# Side-chain preferences of a minibinder against a DUF4352 domain

A loop phenylalanine marks one edge of the binding site on this DUF4352 domain-containing protein from Actinomycetes, beside strands that mix aliphatic and polar side chains. The binder is a 71-residue miniprotein. All structures and binding effects described here are computed, not measured.

Target sequence: MNSSDARIAAAYTTAPNGTVADDTPNAGPPRSPTFDLVLQLEAGNVLGQSGGDYTLNIVAINENTGLPVASLVPTGNPFKEEFKAPAWTPSGNDFVRSGSSPGVLRYSITVPSGVTGRFHYNVDFVSSGFQVVELAKTPSFLLV

Starting binder: SDIEVTLQVLDVSDDARAYLTRYKNKKKDRELWILTLQHKGETYTIIGIGSLTEEEAKKLKDELFEKYVKQ

Structure prediction before any mutation:
């Protein structure tokens, strides 16, 4: 990508610590009290090293009501971060936002009692100067 | 750092949903707003820099629904 670009390369849900997108991420067997929201973020080689501050803002939407569900949002949202090491690591000619695995940013989500149905996440990736405005929507997923 | 984020639900119905997210940089007196419309699995997004009142956002939402949704 261009040296000053960034993008949300992927956004999806998985079973706890899953490596594959899962549209029923808490189902089991056995049914899990948690599931994961996974983001894969990329930046060009100038931006990823020293691009300054950005915000990740994550909203969970109940697809039946259309309303936001605050209890499904990762703790700490909205996330205020910086384009720098150690969170941003080289990957080929670009940089990736890394957690315990390279290029994978993973949030463990606790499923609150009584929260079931069909949902998706909306994710905003916004630099503080507004040069990066990247939006993604996860595939719909079912909580049982 | 000095970014305030707010989300407002402008419309929810069986057919169409509309959300307004604002990113306000209080230190630099700048605002980004994102208007998201969803209809039948389709998502439409308009992004702007500068102030947008609630009244203006609702009017813009109505215009976009007429153009993209109610056709």

Each round alters the working design, the best so far, and is compared with it.

## The central strands

Round 1 changes binder Tyr19 to Pro, Ile34 to Asn and Gln38 to Asn, and the predicted interaction weakens sharply. The originals contact target Ile61 and Gly66, Leu135, and His120, respectively. The variant cannot be placed reliably, though proline plausibly disrupts its strand.

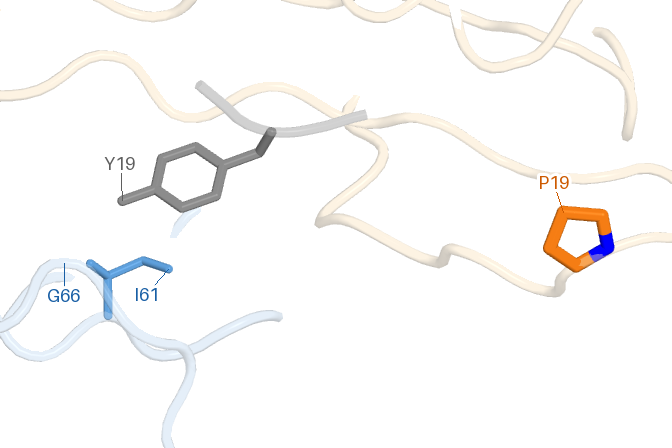
Tyr19 to Pro near target Ile61 and Gly66, overlaid on the earlier pose, with the old side chain gray, the new orange and target residues blue. The close-ups each come from a single predicted structure, whose polar contacts are dashed; only those that persist from model to model count as bonds in the text.

Round 2, Ile34 to Lys with Ile47 to Leu, is predicted to be strongly affinity-reducing. The binding geometry is again uncertain. The isoleucines rest against target Leu135 and Val133, a nonpolar patch that probably suits a charged lysine poorly.

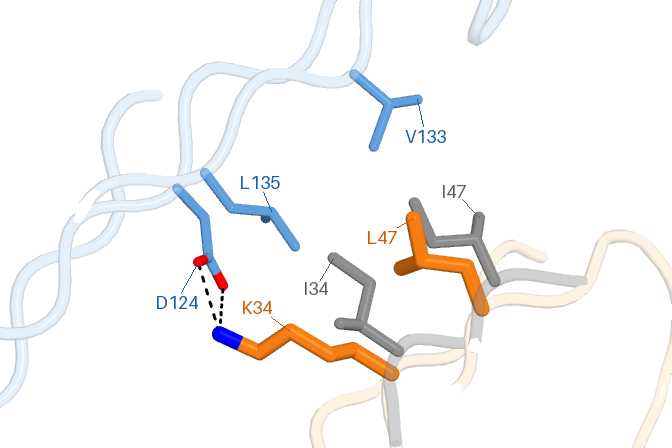
Ile34 to Lys and Ile47 to Leu, with target Asp124, Val133 and Leu135.

## Around target His120

In round 3, Gln38 to Glu with Lys70 to Ala yields an improved binder in the model. Glu38 keeps the hydrogen bond to target His120 and adds Asn122, while binder Gly41 gains a backbone bond to target Lys137. Position 70 has no lasting contact, so the carboxylate is the likelier cause. Both substitutions enter the working design.

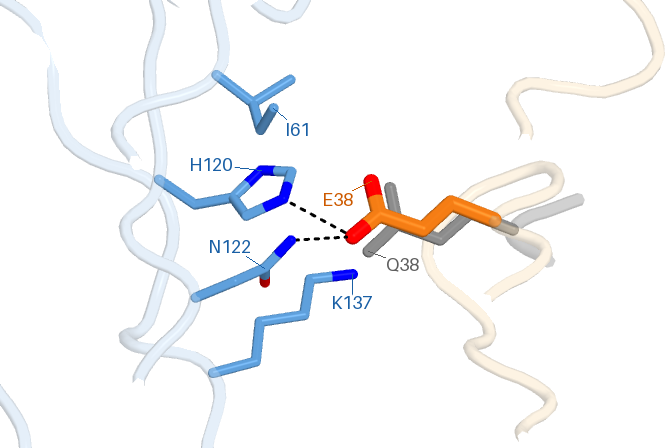
Gln38 to Glu, with target Ile61, His120, Asn122 and Lys137.

Round 4 combines Val5 to Met, Glu38 to Gln and Ile47 to Leu, and predicted binding trails the working design by far. Met5 retains target Asn57 and Pro78, but Gln38 gives up the bond to Asn122 and Leu47 only grazes Val133. Binder Leu7 also loses target Val59 and Pro68, so the cost may be shared.

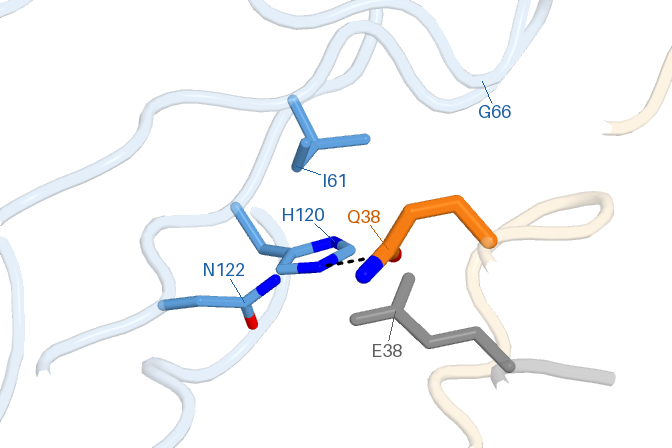
Glu38 to Gln, with target Ile61, Gly66, His120 and Asn122.

Once round 5 introduces Ser1 to Met, Val12 to Thr and Glu38 to Phe, the modelled interaction weakens. Phe38 lies against target Ile61 and His120 but cannot reproduce the glutamate's hydrogen bonds. Met1 trades a bond to target Ser128 for contact with Tyr54 and Lys80, and Thr12 leaves Leu67.

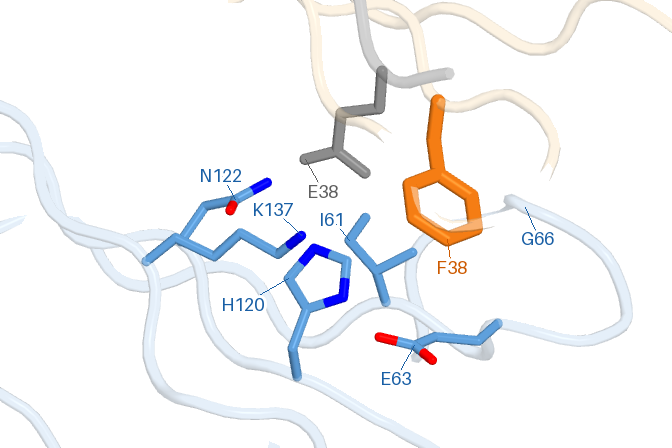
Glu38 to Phe, with target Ile61, His120 and Asn122.

## The Phe130 loop and adjoining strands

Round 6, Ile3 to Gln with Glu31 to Trp, is affinity-reducing by prediction. Gln3 keeps the backbone bond to target Lys80 and adds bonds to Thr55 and the Ser127 and Ser128 backbone, while position 31 stays peripheral. The new bonds may not repay the cost of shedding water, and binder Val5, Leu7 and Val12 lose contacts.

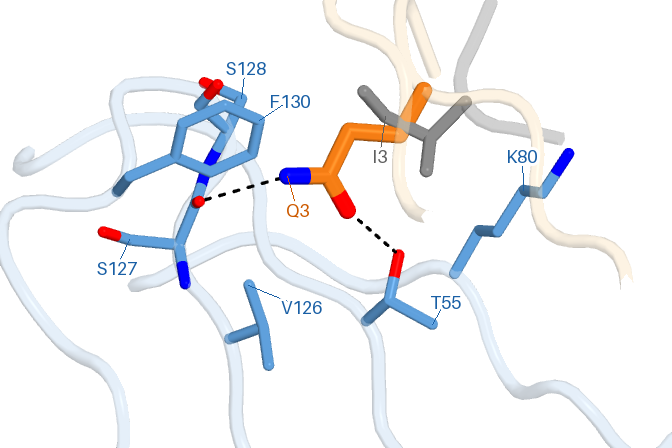
Ile3 to Gln, with target Thr55, Lys80, Ser127 and Ser128.

In round 7, Asp11 to Glu with Tyr23 to Phe gives a binder computed to be about equivalent, and neither is kept. Position 11 stays off the interface. Phe23 forfeits hydrogen bonds to target Asn57 and Asp124 yet still sits against both, along with Thr55, Val126 and Phe130. The ring appears to matter more than its hydroxyl.

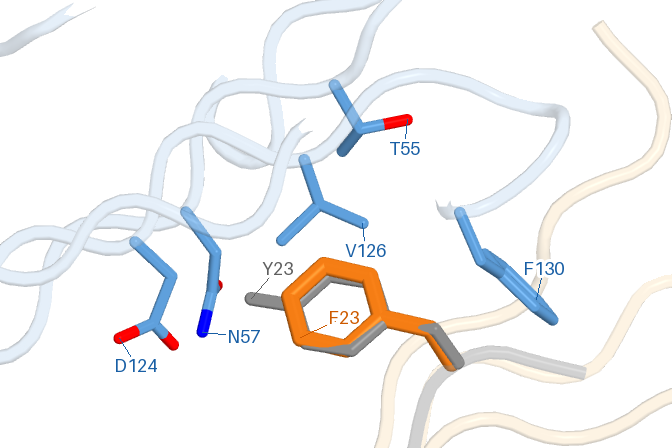
Tyr23 to Phe, with target Thr55, Asn57, Asp124, Val126 and Phe130.

Round 8 makes Tyr23 to Trp, Leu32 to Met and Ile34 to Phe, and expected binding falls well short of the working design. Trp23 and Met32 keep their neighbors, though Trp23 lacks the tyrosine's hydrogen bonds. Phe34 spreads from target Leu135 onto Asp124, Val126 and Val133. Crowding is a plausible explanation.

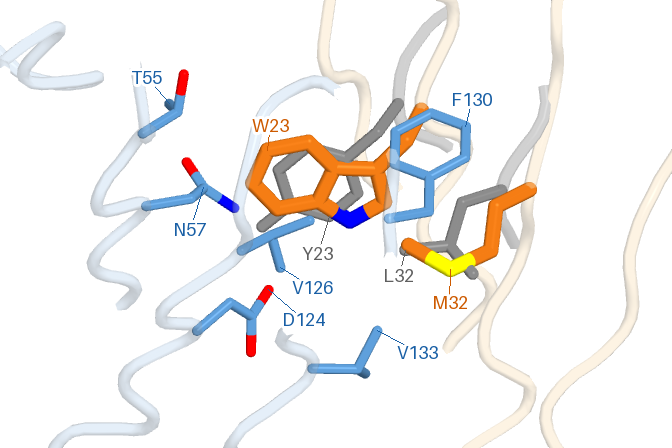
Tyr23 to Trp and Leu32 to Met, with target Asp124, Val126, Phe130 and Val133.

With Arg30 to Leu, Leu32 to Glu and Glu38 to Gly in round 9, the predicted interaction weakens greatly. Leu30 loses target Phe130, and Glu32 abandons Val126 and Val133 while bonding to the Gly129 and Phe130 backbone. Gly38 has no side chain to reach His120 or Asn122. Both ends of the site probably suffer.

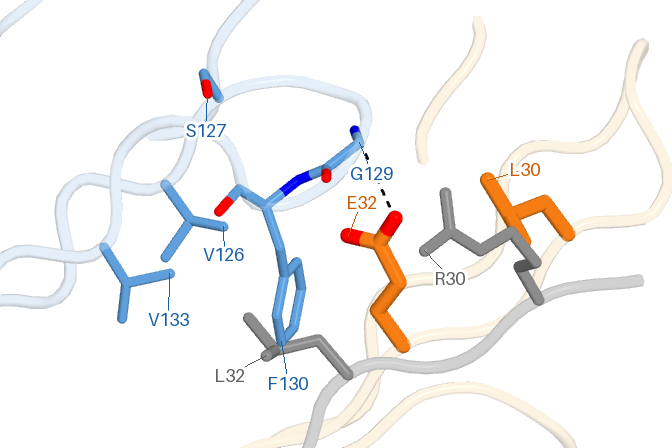
Leu32 to Glu and Arg30 to Leu, with target Val126, Gly129, Phe130 and Val133.

## Around target Gly66

Round 10, comprising Arg17 to Gly, Glu31 to Val and Thr45 to Ser, is predicted to enhance affinity. Gly17 surrenders bonds to the backbone of target Glu63 and Asn64, Ser45 loosens from Leu135, and Val31 remains marginal. Binder Tyr19 gains target Val59, Pro68 and a bond to Asn122. Removing the arginine may let it settle, but similar gains accompany weaker variants, so the contacts do not fully explain the result. All three substitutions are carried forward.

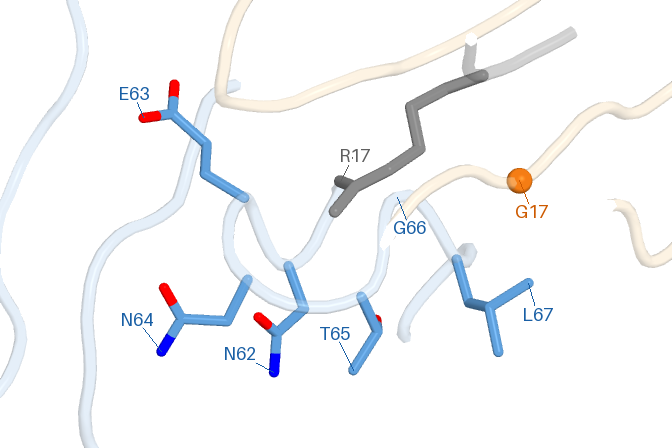
Arg17 to Gly, with target Glu63, Asn64, Thr65 and Gly66.

## The binder's N-terminus and the Ser128 region

In round 11, Ile3 to Asp with Leu32 to Tyr produces a severely compromised binder in the model. No dependable complex emerges. Ile3 formerly sits against target Ser128 and Leu32 against Val126, Phe130 and Val133, where added charge and bulk, respectively, may fit poorly.

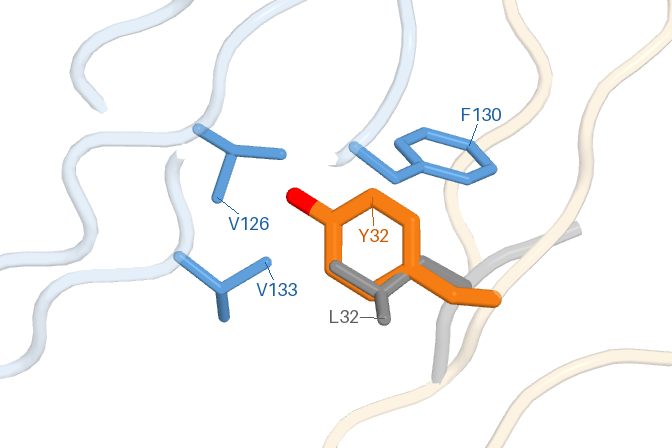
Leu32 to Tyr, overlaid on the earlier pose, with target Val126, Phe130 and Val133.

Round 12 changes Asp2 to Lys and Trp33 to His, and predicted binding resembles that of the working design, which is retained. Neither original holds a lasting target contact, and Lys2 merely brushes target Ser128, which may explain the tolerance.

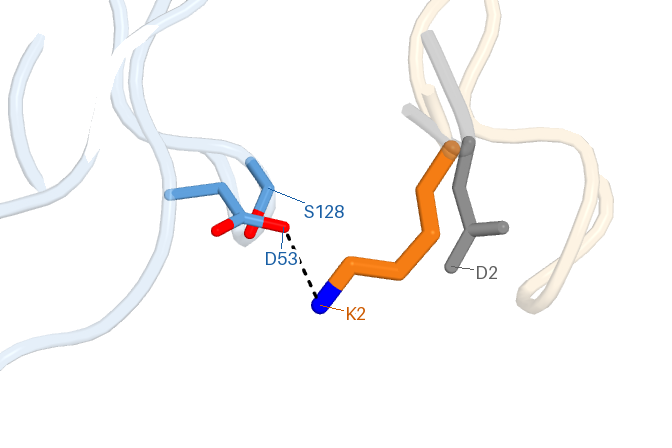
Asp2 to Lys, with target Asp53 and Ser128.

After Ile3 to Leu and Lys40 to Gly in round 13, the computed interaction persists essentially unaltered, and neither is adopted. Leu3 preserves the backbone bond to target Lys80 and extends onto Val126 and Phe130, perhaps offsetting contacts there lost by binder Leu32 and Tyr23. Position 40 only skims target Glu63.

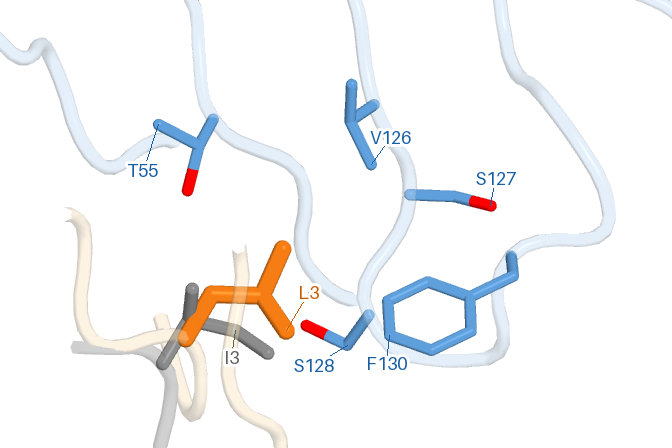
Ile3 to Leu, with target Val126, Ser128 and Phe130.

Round 14, Ser1 to Gly with Lys40 to Arg, is predicted to be affinity-neutral and is set aside. Gly1 drops a contact with target Lys80, and Arg40 stays at the fringe of Glu63. Both loop positions seem to contribute little.

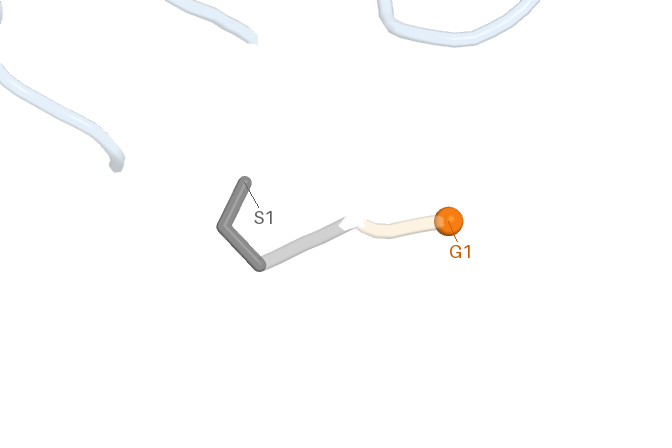
Ser1 to Gly, with the old binder overlaid on the new pose and no target residue near enough to draw.

## The Ile61 and Val133 patches

In round 15, Tyr19 to Met with Glu38 to Tyr gives a much poorer predicted binder. Met19 keeps target Val59 but loses Ile61, Pro68 and the Asn122 bond. Tyr38 touches Ile61 without bonding to His120 or Asn122, and binder Thr43 loses its bonds to target His120 and Lys137. Dismantling this polar network is the likely cost.

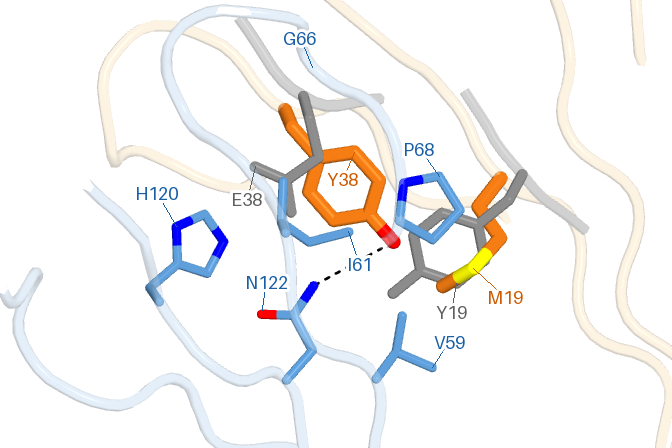
Glu38 to Tyr and Tyr19 to Met, with target Val59, Ile61, Pro68, His120 and Asn122.

Round 16 introduces Asp14 to Tyr, Leu32 to Tyr and Glu42 to Thr, and expected binding trails the working design. Positions 14 and 42 are marginal before and after. Tyr32 keeps target Phe130 and Val133 but loses Val126, while binder Ile47 comes away from target Val133 and Leu135. The larger ring may disturb this hydrophobic cluster.

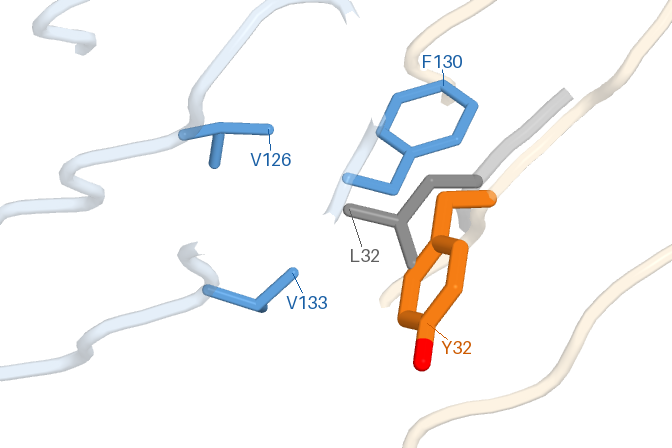
Leu32 to Tyr, with target Val126, Phe130 and Val133.

## The interface as a whole

The best design is that of round 10, carrying Arg17 to Gly, Glu31 to Val, Gln38 to Glu, Thr45 to Ser and Lys70 to Ala. It is predicted to bind far better than the start, with a confidently modelled interface.

Final binder: SDIEVTLQVLDVSDDAGAYLTRYKNKKKDRVLWILTLEHKGETYSIIGIGSLTEEEAKKLKDELFEKYVAQ

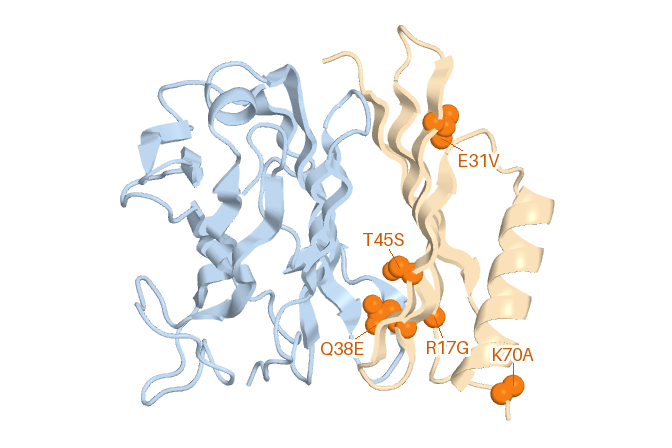
The final complex, with the target pale blue, the binder pale orange and side chains differing from the start as orange spheres.

The predictions favor aliphatic side chains at binder positions 32, 34 and 47, namely leucine and two isoleucines, over target Val126, Phe130, Val133 and Leu135. They favor Tyr19 across target Val59, Ile61 and Pro68, and Glu38 bonding to His120 and Asn122. Binder position 23 accepts tyrosine or phenylalanine, position 3 accepts isoleucine or leucine, and position 17 does not need its arginine.

Because substitutions come in groups, individual effects remain inferences. The predictions argue against charge or extra bulk at binder positions 32 and 34, polar residues at 3, leucine at 47, and replacing Tyr19 or Glu38, even where new contacts appear.